# Fitting a nanobody to a glutaredoxin's helix and sheet

How can a binder cover greasy side chains without burying their charged neighbours unpartnered? That problem is posed by this site on a glutaredoxin family protein from Glutamicibacter, where a helix and nearby strands mix hydrophobic residues with acids and lysines.

Structures and outcomes here were computed rather than measured, with each effect based on a model's assessment of the predicted interface.

Target: MSKLVTLYTKPGSCGQCTSTRRSLDGAKIPYQEIVVNPSDKQSIDELKLIAKKLGEPETMPYVMVLDLDTEDTDGWFGYRPDKIDALELEIAGMPGGQE

Starting nanobody: QVQLQESGGGLVQAGGSLRLSCTTSGFVSHILFYSWFRQAPGEEREFVGAIFFVGGSIDYADSVKGRFTISRDNAKNTFYLQMNSLKTEDTAVYYCAKLGLLRIGGDVEWRLYWGQGTQVTVSS

Numbering runs sequentially along each chain and follows no antibody scheme. Each swap was made in the binder, on the best design so far, and judged against that design.

## 1. S29F

S29 in CDR1 hydrogen-bonded to E46 on the target's helix. S29F was predicted to reduce affinity, so serine stayed. The variant could not be placed confidently on the target, perhaps because the ring was too bulky for this part of the loop.

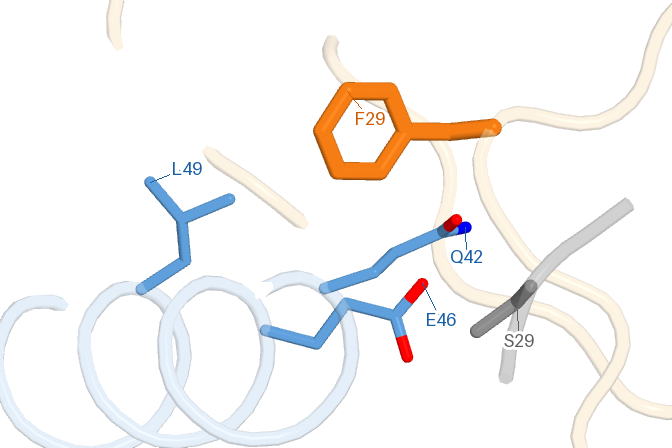
S29F overlaid on the earlier pose near target Q42, E46 and L49, with the old side chain gray, the new one orange and target residues blue. Here and below, any dashes link polar atoms that lie close in one sampled model; a bond that most other predictions lack is treated as absent in the text.

## 2. V54L

V54 in CDR2 rested against the target's I34. With V54L, the binder was expected to bind about as avidly as before, and valine stayed. Leucine met the same I34, so its extra carbon apparently added little.

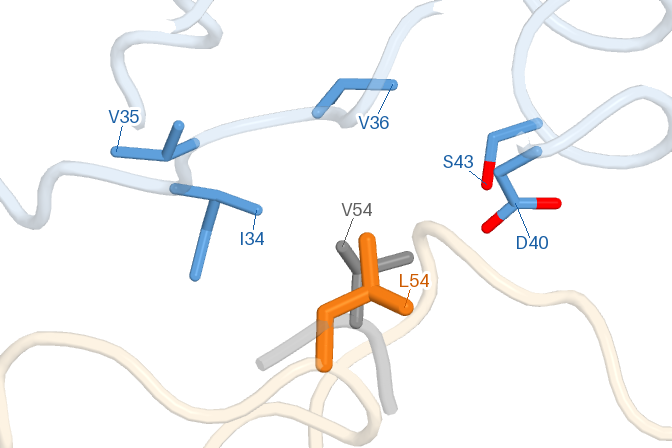
V54L beside target I34, V36 and D40.

## 3. F33I

F33 in CDR1 leaned on L4 in the target's sheet. F33I greatly improved predicted binding and was carried forward.

Isoleucine only grazed target T6 and Y8. Elsewhere, binder V108 gained contact with target I50, while hydrogen bonds to target E46 and Y8 and a salt bridge to K53 disappeared. These contacts do not readily explain so large a gain, though removing the ring may have relieved crowding.

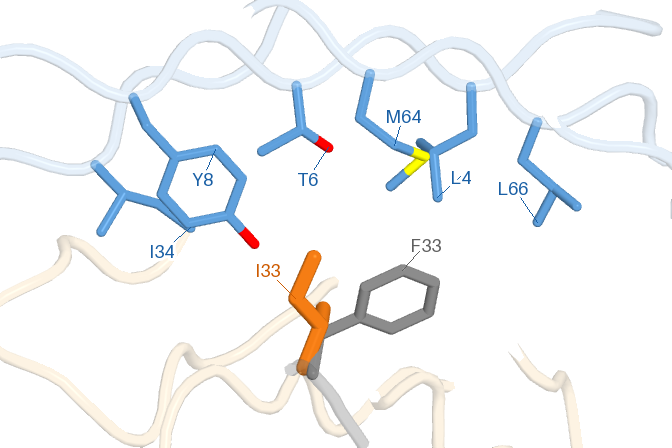
F33I among target L4, T6 and Y8.

## 4. W110N

W110 in CDR3 nestled among target I50, Y62, M64 and T73, and hydrogen-bonded to Y62. W110N gave a far looser binder in the model and was dropped. No reliable pose emerged, probably because a small amide could not fill the space between helix and sheet.

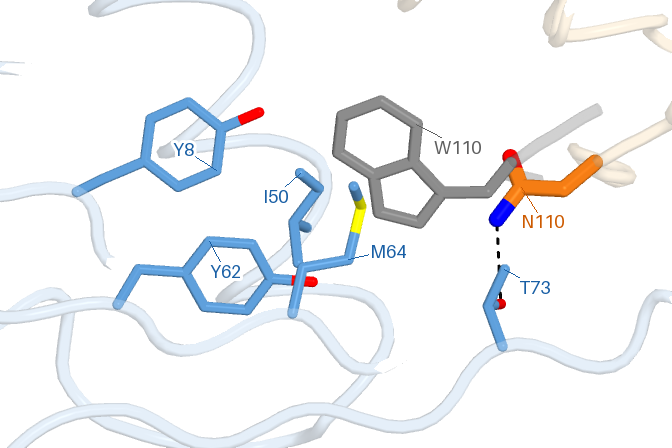
W110N among target I50, Y62, M64 and T73.

## 5. R103Y

R103 in CDR3 only brushed target E46 and L49. R103Y registered as probably neutral for predicted affinity and was not kept. Tyrosine hydrogen-bonded to E46 and lay against L49, but binder I31 lost contact with target Y8. Gains and losses may have cancelled.

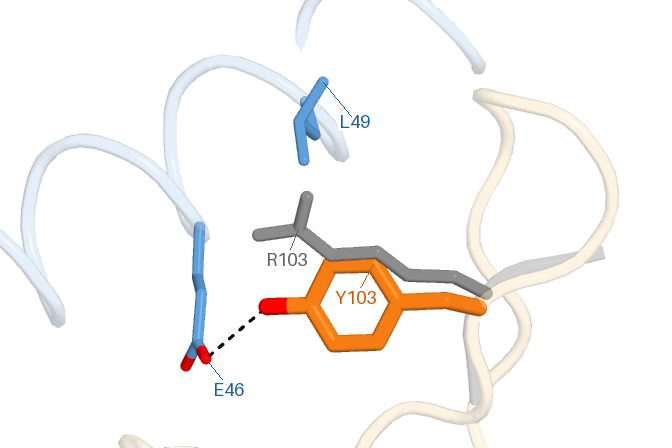
R103Y beside target E46 and L49.

## 6. I31H

I31 in CDR1 sat among target Y8, S43, E46 and L47, with a backbone hydrogen bond to E46. I31H looked like a large step backward in the prediction, so isoleucine stayed. The model found no convincing placement, suggesting that a polar ring suited this partly greasy niche poorly.

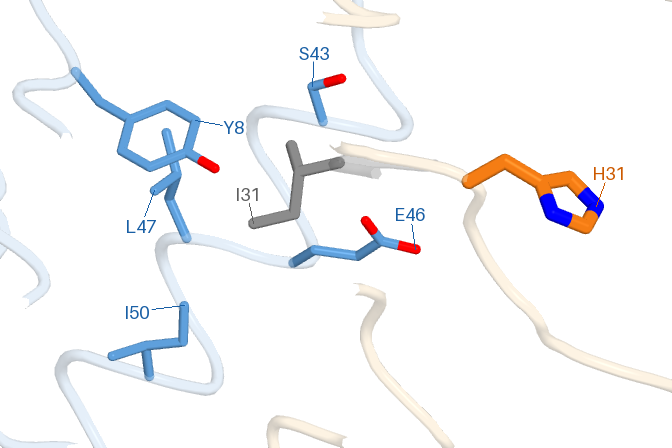
I31H overlaid on the earlier pose near target Y8, S43, E46 and L47.

## 7. L112N

L112 in CDR3 lay against the target's E71. L112N was computed to be strongly affinity-reducing and was discarded. Its pose was uncertain. Leucine may have covered the nonpolar stem of the glutamate, a job for which asparagine is ill suited.

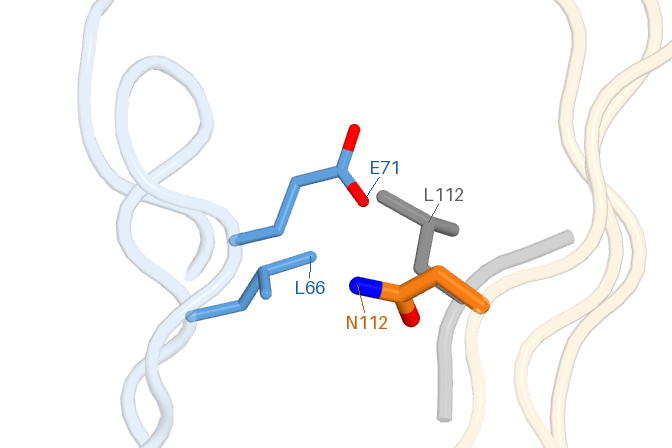
L112N overlaid on the earlier pose near target L66 and E71.

## 8. H30G

H30 in CDR1 hydrogen-bonded to target D40 and Q42, touched Q42 and S43, and made a backbone hydrogen bond to E46. The H30G variant was expected to bind about as avidly as the best design so far, which stood. Of those contacts only the backbone bond survived, implying that the exposed polar interactions offered little advantage over bonds to water.

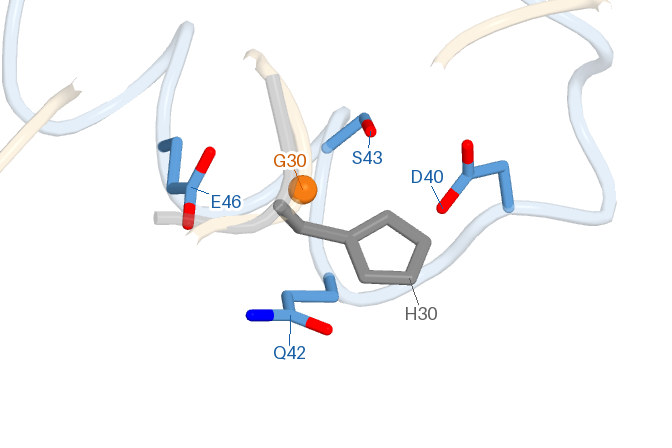
H30G near target D40, Q42, S43 and E46.

## 9. F52Y

F52 in CDR2 covered Q32 and I34 on a target strand. F52Y improved modelled binding and joined F33I in the best design so far. Tyrosine kept both contacts and reached target T6, while binder V54 picked up target V36. The hydroxyl plausibly extended the ring's fit across a partly polar patch.

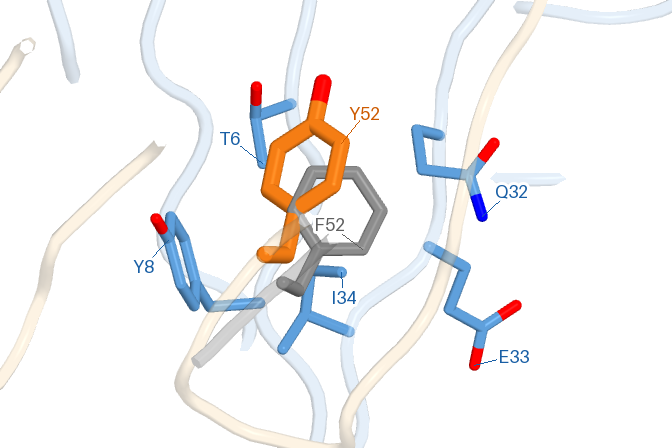
F52Y beside target T6, Q32 and I34.

## 10. V54K

Binder V54 now touched target I34 and V36. V54K gave about as tight a predicted binder and was not adopted. Lysine traded those contacts for a salt bridge to target D40, which lost its hydrogen bond to binder H30. As with leucine, the result suggested a tolerant position.

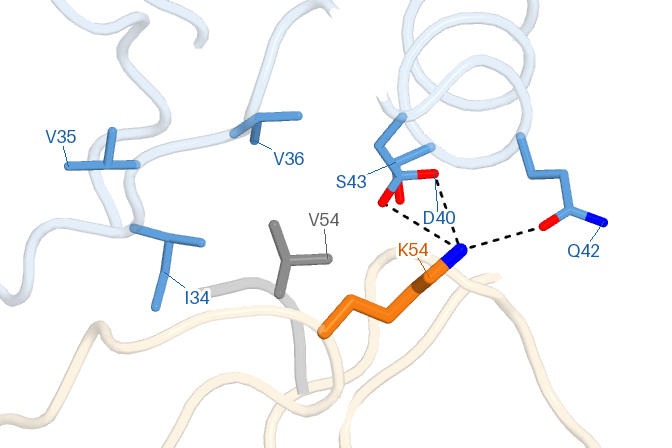
V54K near target I34, V36 and D40.

## 11. L99W

L99 in CDR3 pressed against the target's M64. The prediction flagged L99W as an affinity loss, so leucine stayed. Tryptophan met target L66 and E71 instead, and binder W110 lost its contact with target I50 and its hydrogen bond to Y62. The added bulk probably disturbed that neighbour, outweighing new hydrogen bonds from CDR2.

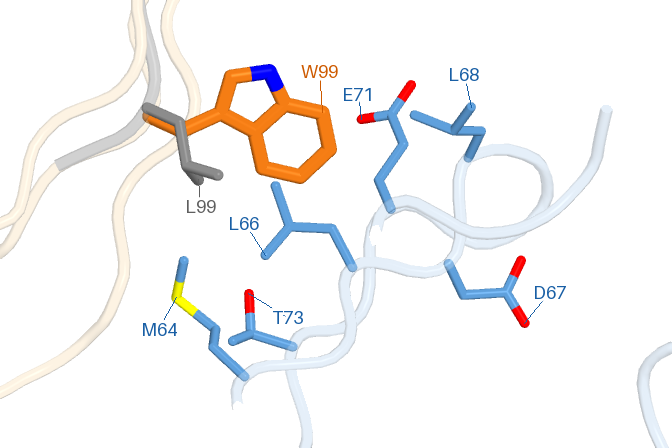
L99W among target M64, L66 and E71.

## 12. W110S

Binder W110 still spanned target I50, Y62, M64 and T73. W110S looked like a major setback for predicted binding and was set aside. As with asparagine, no dependable pose was found, and the likely cause was again the loss of a broad nonpolar surface.

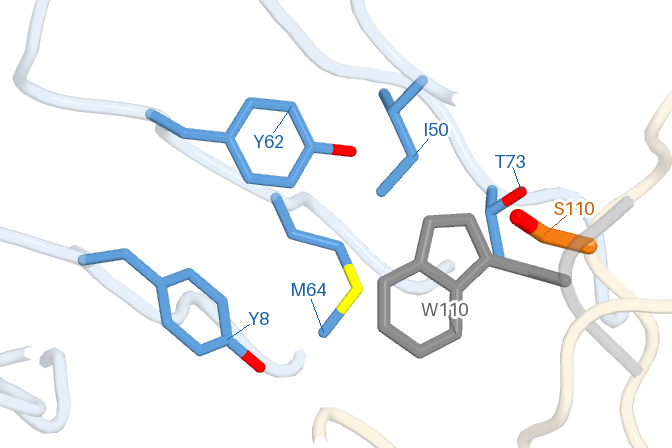
W110S among target I50, Y62, M64 and T73.

## 13. S29K

By now, binder S29 made only glancing contact with target E46. S29K was predicted to reduce affinity sharply, and serine remained. Although lysine could in principle pair with the glutamate, the model settled on no clear pose. Together with S29F, this hinted that the loop needed a small residue here.

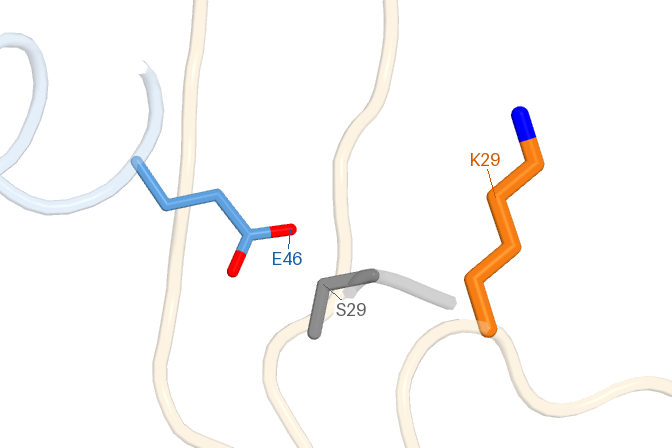
S29K beside target E46.

## 14. L101N

L101 in CDR3 lay along E46 and I50 of the target's helix. With L101N, the binder was expected to bind far less avidly, so leucine was retained. Asparagine made no lasting target contact, and binder W110 lost its hydrogen bond to target Y62. New CDR1 contacts apparently could not replace the hydrophobic cover on the helix.

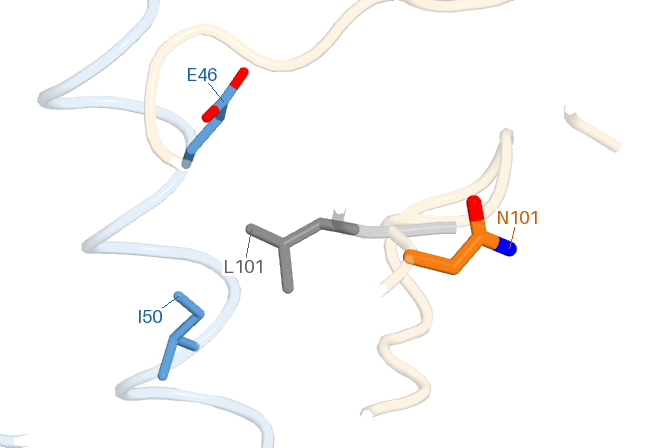
L101N beside target E46 and I50.

## 15. H30N

Binder H30 now hydrogen-bonded to target D40, Q42 and S43. H30N had no appreciable effect on computed binding, and histidine stayed. Asparagine kept the bonds to D40 and S43, touched Q42 and preserved the backbone bond to target E46. Like glycine, it suggested that the ring was dispensable.

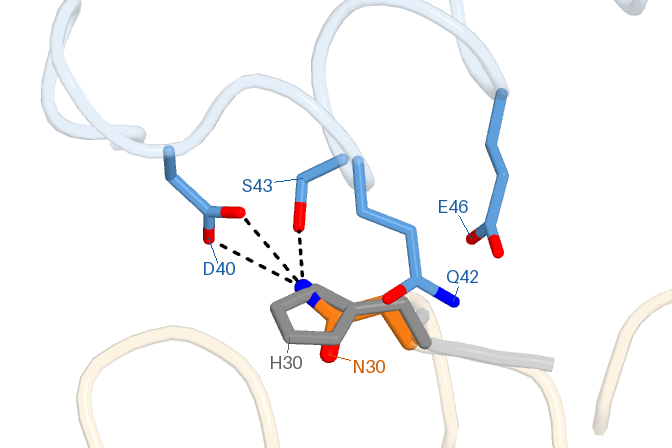
H30N near target D40, Q42, S43 and E46.

## 16. Y52I

Binder Y52 stretched across target T6, Q32 and I34. Y52I produced a looser binder in the model and was dropped. Isoleucine reached only I34, and binder H30 lost contacts with target Q42 and S43. A short, branched side chain probably could not cover the sheet as a flat ring did.

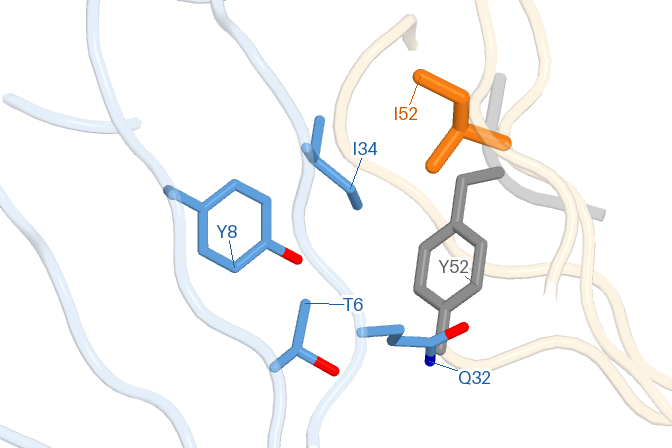
Y52I beside target T6, Q32 and I34.

## 17. W110L

Binder W110 bridged the target's helix at I50 and its sheet at Y62, M64 and T73. W110L was flagged as a predicted affinity loss, so tryptophan stayed. Leucine held M64 and T73 but lost I50 and Y62. Partial hydrophobic filling may explain why the penalty was milder than with asparagine or serine.

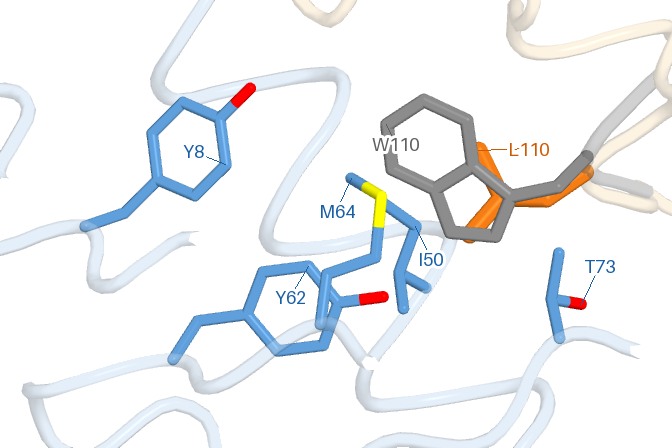
W110L among target I50, Y62, M64 and T73.

## What the target wants from a binder

The best design overall carried F33I and F52Y. It had a confidently modelled interface and was predicted to bind far better than the start.

Final nanobody: QVQLQESGGGLVQAGGSLRLSCTTSGFVSHILIYSWFRQAPGEEREFVGAIYFVGGSIDYADSVKGRFTISRDNAKNTFYLQMNSLKTEDTAVYYCAKLGLLRIGGDVEWRLYWGQGTQVTVSS

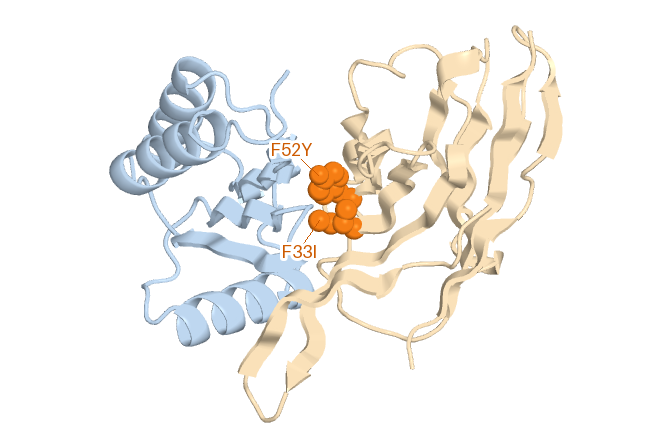
The final complex, with the target pale blue, the binder pale orange and the side chains changed by F33I and F52Y as orange spheres.

The predictions favored hydrophobic side chains at the heart of the binder's interface: W110 between the target's helix and sheet, I31 and L101 against the helix, and L99 and L112 on the sheet. They preferred tyrosine at binder position 52, isoleucine over phenylalanine at 33, and a small serine at 29.

Binder positions 30, 54 and 103 tolerated the swaps tried, and a new hydrogen bond or salt bridge there brought no clear predicted gain. The changes to avoid, by these predictions, were polar replacements at 31, 101, 110 and 112, added bulk at 29 and 99, and loss of the aromatic rings at 52 and 110.